The target is a nucleotidyltransferase substrate-binding protein from Aquificota, or possibly one domain of it. The site considered here is mostly helical, with short loops and a mix of hydrophobic and charged side chains.

Target sequence: MEKFARSFERFKKAYRKFEEVVNNPFLPDIFKDEFLIEITTKRFEYTYEALWKTIKEFLRLRGLECNSPKSCFKEAFKEGLITTEYEEVIFDMIVLRNNLVHVYDEEMAKEIYSKIEQDKFLKAFKTIINKIEEIIQNGV

The starting binder was a 113-residue nanobody (VHH): DVQLQASGGGSVQAGGSLRLSCVASQNISSIHYVGWYRQVPGSQRERVALIKNGNPYYAGSVEGRFTISRDNAKNSIYLQMNNLKPEDSAVYYCRAFGSSSYWGQGTQVTVSS

In silico complex, binder last:
């Protein structure tokens, strides 16, 4: 309970910070391109990591184990925490996060940036947050 | 590398209309930030209108008079400018911001009183 609660608060905070950089349409006038790209990709990375670790802790409360993003997402689908309509978006997150690990090329970072700022990722994060909050409010 | 070609500028009387066009050299449908900026000599380039994730945003000075749109099939970005005023006179630049900022070469708009 305590470990899950801390993980979930971390995930919600990461989501809000990621939303701030994606939803503010004026940031490209304020930041140089490389700075905007770096802050956005880092906040996506942190939000993604907090998401699957929150899922891990949630599943642990139900007596289920997962030790990787892919395995945690699979169990989340089976448990109904994430509906199958988000299957493609979750797959895209996994691919993009893996690509971020190997970014040493400015062009690759730019390409990843253009994909991660899409509205569908914010919607997926928010939907999962809302589902978890619904479950908490209804007890167990 | 994306090349943007702006056109449609010209001279009009106050109250008139112009439609600016910006054609990209390659497919830009994956770019979710496009816009129009303008610059008067001696001033910084200012934002006029943009679309981000399908939502339009306008500078207060042009809201209600200008309309930004895009046609992904034609790789084009448009600015419909109505009820033009002398203070709208500037070089207008289109922008696409995806993996980099891509800028058009500019098109001159001149509005006479």
């Amino acid at each position: 309970m305590e470990k899950f609660a801390r993980s979930f608060e971390r995930f919600k905070k990461a989501y809000r910070k990621f939303e701030e950089v994606v939803n503010n349409p004026f940031l490209p006038d304020i930041f140089k391109d490389e700075f905007l790209i770096e802050i956005t990709t880092k906040r996506f990375e942190y939000t993604y990591e907090a998401l699957w670790k929150t899922i891990k802790e949630f599943l642990r409360l139900r007596g289920l184990e997962c030790n990787s993003p892919k395995s945690c997402f699979k169990e989340a689908f089976k448990e109904g925490l994430i509906t199958t309509e988000y299957e493609e978006v979750i797959f895209d997150m996994i691919v993009l996060r893996n690509n971020l690990v190997h970014v040493y090329d400015e062009e690759m970072a730019k390409e990843i940036y253009s994909k991660i700022e899409q509205d569908k990722f914010l919607k997926a994060f928010k939907t999962i947050i809302n589902k978890i909050e619904e479950i908490i409010q209804n007890g167990v | 590398d994306v090349q943007l070609q702006a056109s449609g500028g010209g001279s009009v009387q106050a109250g008139g209309s112009l439609r600016l066009s910006c054609v990209a050299s390659q497919n830009i449908s994956s770019i979710h930030y496009v816009g129009w900026y303008r610059q008067v000599p001696g001033s910084q380039r200012e934002r006029v209108a943009l679309i981000k994730n399908g939502n339009p945003y306008y500078a207060g000075s042009v809201e209600g008079r200008f309309t930004i749109s895009r046609d992904n099939a034609k790789n084009s970005i448009y600015l419909q400018m109505n009820n033009l005023k002398p203070e709208d006179s500037a070089v207008y630049y289109c922008r696409a911001f995806g993996s980099s900022s891509y800028w058009g070469q500019g098109t001159q708009v001149t509005v006479s009183s």

Numbering is sequential along each chain and follows no antibody scheme. Every structure and binding verdict here was computed, and none was measured. Each variant was made from the parent, meaning the best design at that point.

## Variant 1: Y33L and Y57L

The Y33L/Y57L variant was dropped, as it was predicted to bind worse than the starting design. Leucine replaced tyrosine in both CDR1 and CDR2, keeping hydrophobic bulk but removing the rings and hydroxyls. Neither design could be placed reliably on the target, so no contact explained the loss.

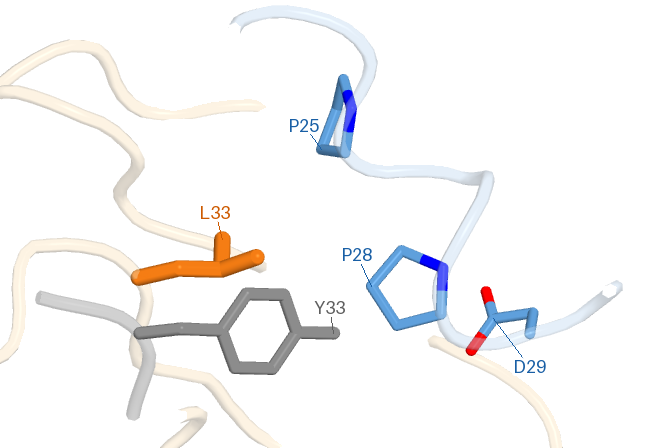
Y33L is shown with target Pro25, Pro28 and Asp29, with the old side chain gray, the new one orange and target residues blue. Each close-up shows one of several predicted models, with close polar atoms joined by dashes; the text counts only contacts that most of the models share.

## Variant 2: S99W

The S99W edit hurt predicted binding. It replaced a small polar side chain in CDR3 with a large indole. Crowding was a possible cause, but there was no dependable pose to check it against.

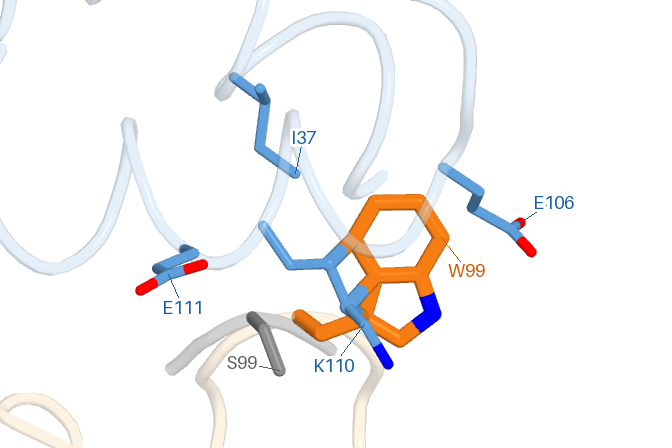
S99W is shown with target Ile37, Glu106, Lys110 and Glu111.

## Variant 3: L50Q and S99A

After L50Q and S99A, the modelled interface was plausibly less stable. A hydrophobic CDR2 position became polar, and CDR3 lost a hydroxyl. The placement remained uncertain, and neither edit could be blamed alone.

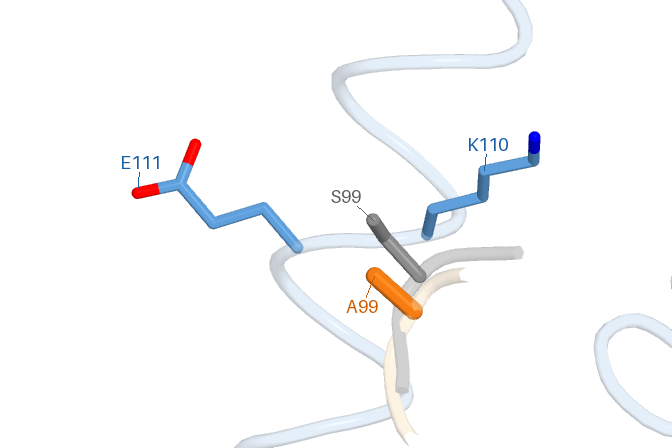
S99A is shown with target Lys110 and Glu111.

## Variant 4: Y33I

Y33I lowered the predicted affinity relative to the parent. Although no trustworthy contacts were available, this single edit suggested that a branched aliphatic side chain was a poor substitute for the CDR1 tyrosine.

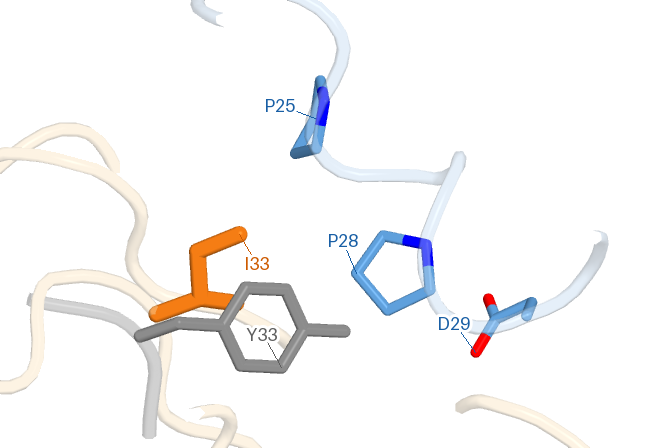
Y33I is shown with target Pro25, Pro28 and Asp29.

## Variant 5: N53K and Y57L

For N53K with Y57L, the prediction was a decline in affinity from the parent. CDR2 gained a long, positively charged side chain and lost an aromatic ring. The pose was again too uncertain to supply a reason.

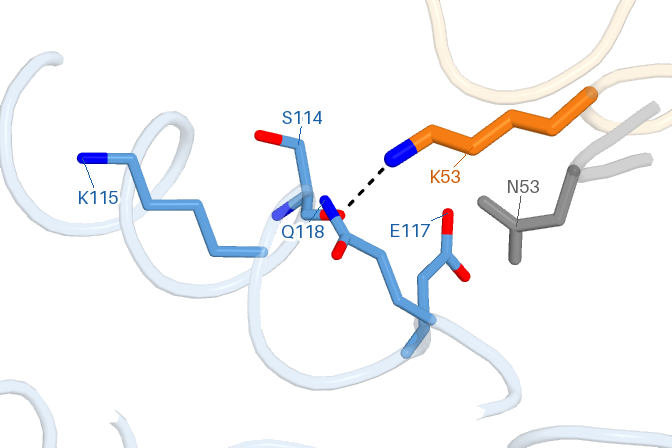
N53K is shown with target Ser114, Lys115, Glu117 and Gln118, with the old binder laid onto the new pose.

## Variant 6: S101K

Against the parent, S101K came out worse in the prediction. A short, neutral CDR3 side chain became long and charged, with no reliable interface to explain the result. The starting design remained the parent.

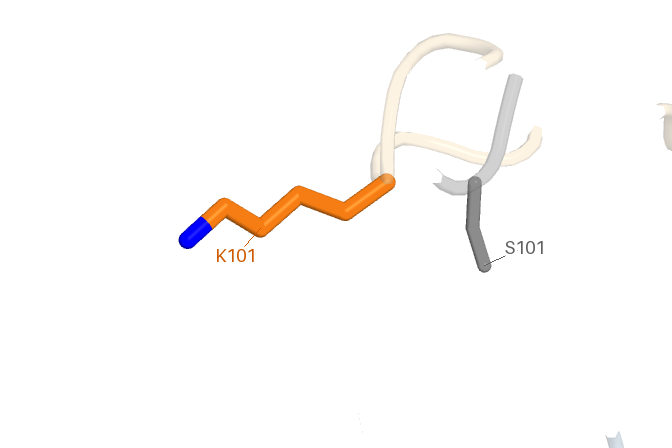
S101K is shown with the old binder laid onto the new pose and no target residue close enough to draw.

## Variant 7: F97Y and G98R

The F97Y/G98R variant was a keeper, predicted to bind better than the parent. The nanobody now had a credible placement. In CDR3, Tyr97 rested against target Pro28 and Tyr113 and hydrogen-bonded to target Asp33, while binder Arg98 lay against target Ser114.

Tyrosine keeps phenylalanine's ring and adds a hydroxyl, which plausibly suited a hydrophobic patch beside a carboxylate. The edits came together, though, so the credit belonged to the pair, and both were carried forward.

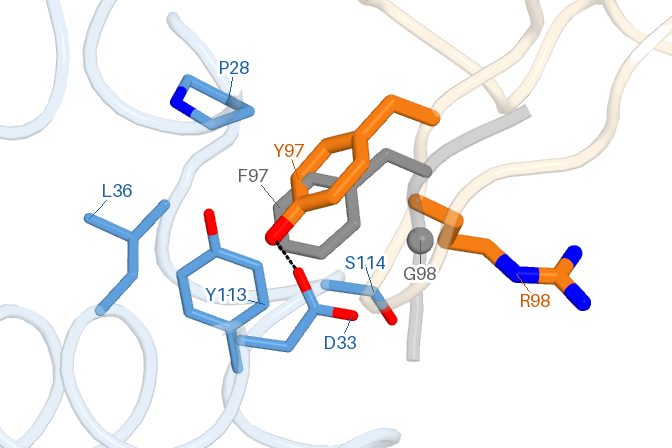
F97Y and G98R are shown with target Pro28, Asp33, Leu36, Tyr113 and Ser114.

## Variant 8: S99G

The S99G edit helped predicted binding by a large margin and gave the new parent. Binder Ser99 had pressed against target Lys110 and Tyr113, whereas Gly99 only grazed those residues, along with target Asp33 and Ile37.

Glycine has no side chain and allows unusual backbone angles, so it may have let CDR3 settle more comfortably. Consistent with that reading, binder Tyr97 now also packed against target Asp33 and Leu36.

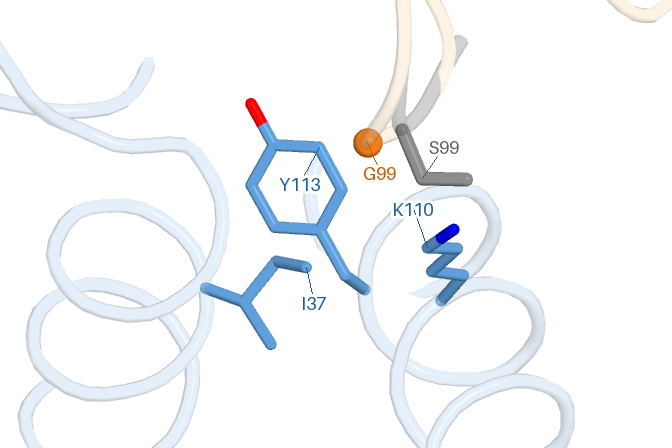
S99G is shown with target Ile37, Lys110 and Tyr113.

## Variant 9: Y57K

The computed interface after Y57K was plausibly less stable, so the parent stayed. In CDR2, Tyr57 had packed against target Pro25, which the lysine hardly reached. Aromatic faces pair well with proline rings, and a flexible, charged chain probably could not supply the same surface.

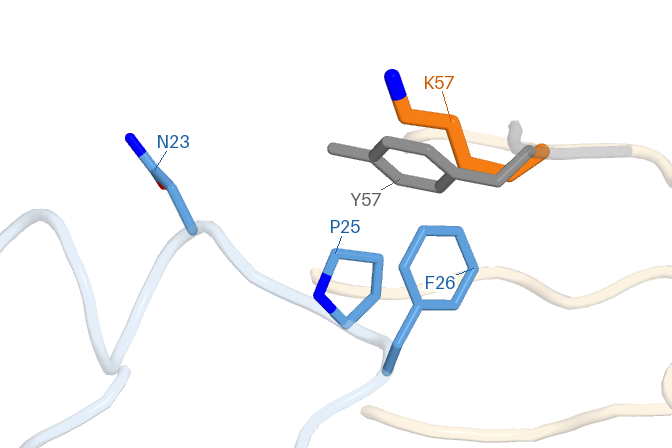
Y57K is shown with target Asn23, Pro25 and Phe26.

## Variant 10: Y97F and R98G

Together, Y97F and R98G lowered the expected affinity relative to the parent. They restored the starting residues at these positions while leaving binder Gly99 in place. Phe97 kept the packing against target Pro28, Asp33, Leu36 and Tyr113 but lost the hydrogen bond to Asp33. Binder position 98 only brushed target Lys110, Tyr113 and Ser114, whether it was arginine or glycine.

Elsewhere, binder Arg95 gained packing against target Pro28 and a hydrogen bond to its backbone, and the backbone of binder Ser101 bonded to target Asp33. These gains did not compensate. The missing tyrosine hydroxyl seemed the likeliest cause, although no variant isolated it.

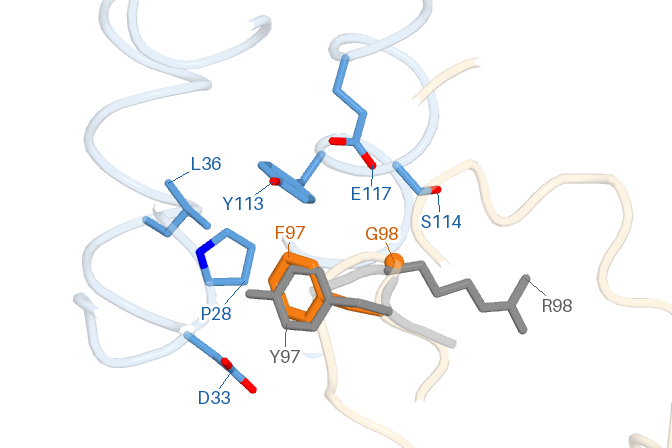
Y97F and R98G are shown with target Pro28, Asp33, Leu36, Tyr113, Ser114 and Glu117.

## Variant 11: K52L

K52L brought a steep decline from the parent in predicted affinity. In CDR2, Lys52 had formed a salt bridge with target Glu117, hydrogen-bonded to the backbone of target Val22 and leaned on target Pro25. Leucine packed against target Asn23 and Pro25 but could make neither polar interaction.

New packing between binder Arg98 and target Ser114 did not rescue the variant. The lysine's charged tip, which linked separate stretches of the target chain, was probably what mattered.

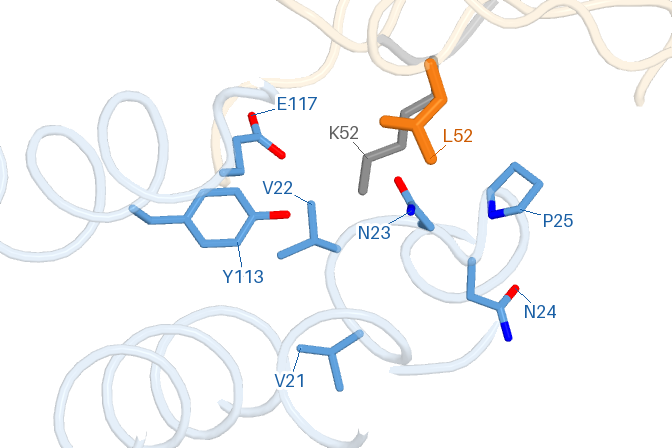
K52L is shown with target residues including Val22, Asn23, Pro25 and Glu117.

## Variant 12: H32N and N53L

Compared with the parent, H32N with N53L was predicted to be about equivalent and was not kept. In CDR1, His32 had rested on target Gln118, while Asn32 hydrogen-bonded to the backbone of target Glu117. In CDR2, Asn53 had bonded to that same backbone and packed against target Asp119, but Leu53 only skimmed the area.

Binder Tyr33 also lost its hydrogen bond and packing with target Pro25. The new bond from Asn32 may have offset some of these losses, but the contacts did not fully explain the tie.

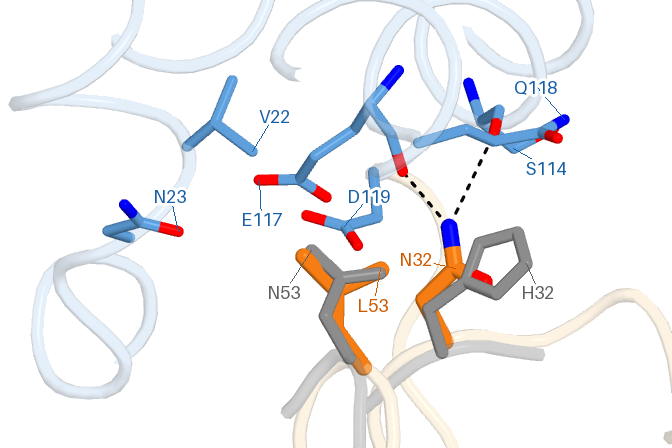
N53L and H32N are shown with target residues including Glu117, Gln118 and Asp119.

## Variant 13: G99F

The G99F variant was predicted to bind worse and was dropped. Phenylalanine packed against target Ile37, Lys110 and Tyr113, where glycine had made only glancing contact, but binder Tyr97 lost its packing with target Leu36. Bulk at this CDR3 position may have disturbed the seating of the loop, which would also fit the results for tryptophan and serine.

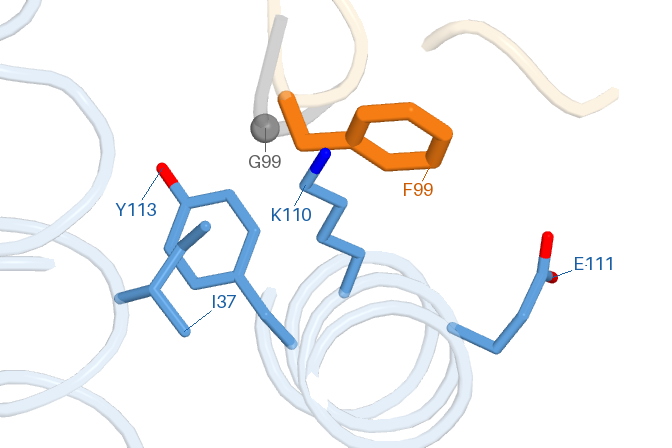
G99F is shown with target Ile37, Lys110, Glu111 and Tyr113.

## Variant 14: S101A

The S101A edit was neutral for predicted binding, and the parent kept its serine. In CDR3, Ser101 had no persistent contact with the target, and alanine came just within reach of target Asp33. The hydroxyl apparently contributed little.

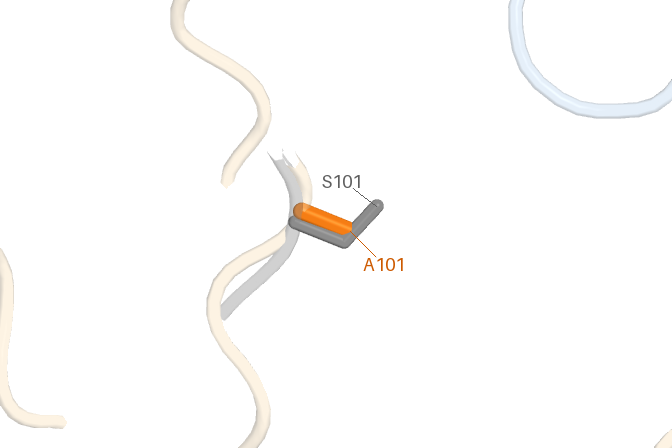
S101A is shown with no target residue near enough to draw.

## Variant 15: Y33H

After Y33H, the modelled interface was plausibly more stable, and the edit was carried forward. Like the tyrosine before it, His33 in CDR1 hydrogen-bonded to the backbone of target Pro25 and packed against target Pro25 and Pro28.

The unchanged contacts did not explain the gain. A smaller ring may have fitted better while keeping the flat face and hydrogen bonding that leucine and isoleucine lacked.

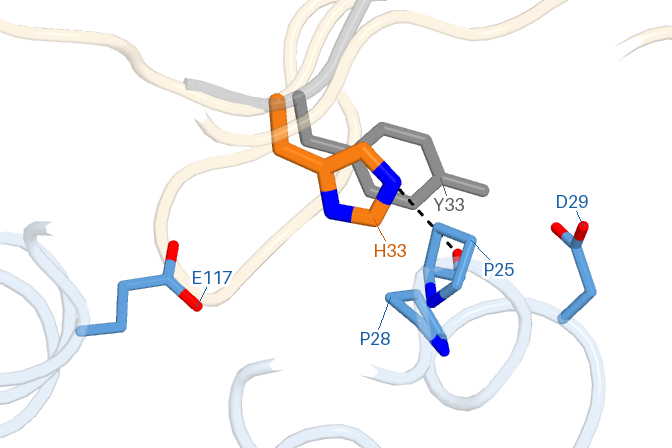
Y33H is shown with target Pro25, Pro28, Asp29 and Glu117.

## Variant 16: H32N

H32N alone neither raised nor lowered the predicted affinity appreciably, so the parent stayed. Histidine and asparagine both lay against target Gln118, which suggested that either polar side chain could serve at this CDR1 position.

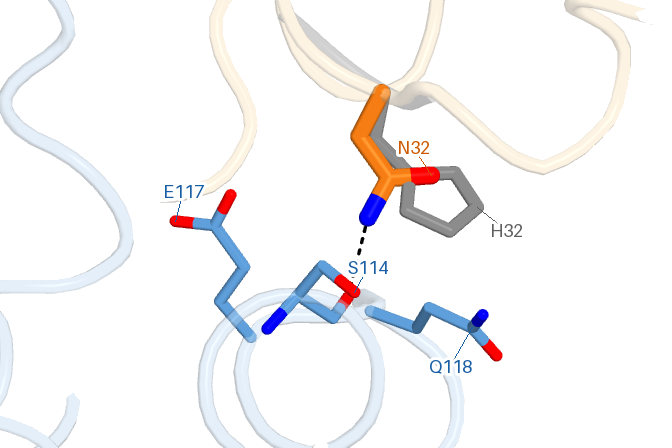
H32N is shown with target Ser114, Glu117 and Gln118.

## The resulting design

The best design carried Y33H, F97Y, G98R and S99G. It was predicted to bind far better than the start, and its interface was modelled with confidence.

Final sequence: DVQLQASGGGSVQAGGSLRLSCVASQNISSIHHVGWYRQVPGSQRERVALIKNGNPYYAGSVEGRFTISRDNAKNSIYLQMNNLKPEDSAVYYCRAYRGSSYWGQGTQVTVSS

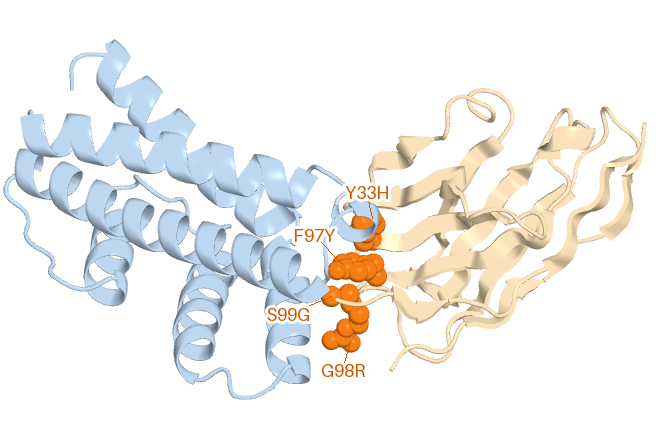
The whole final complex is shown with the target pale blue, the binder pale orange and the side chains that differ from the start as orange spheres.

## What this target wants from a binder

In CDR3, the predictions favored tyrosine at 97, with its ring against target Pro28, Leu36 and Tyr113 and a hydrogen bond to target Asp33. Its benefit was only ever tested together with binder Arg98. They strongly favored glycine at 99.

Around target Pro25, they favored rings: a compact, hydrogen-bonding histidine at binder position 33 and tyrosine at 57. At binder position 52, they strongly preferred lysine, which reached both target Glu117 and the backbone of target Val22.

The final model also had binder Arg47 and Arg95 salt-bridged to target Asp29, with binder Tyr37 hydrogen-bonded to it. Binder Leu50 covered target Pro25 and Phe26, and binder Asn53 bonded to the backbone of target Glu117 and Asp119. None of these binder positions was edited alone.

The predictions tolerated asparagine at binder position 32 and alanine at 101. They argued against bulk at 99, aliphatic replacements at 33, lysine at 57 or 101 and, most sharply, trading the charge at 52 for a hydrophobic side chain.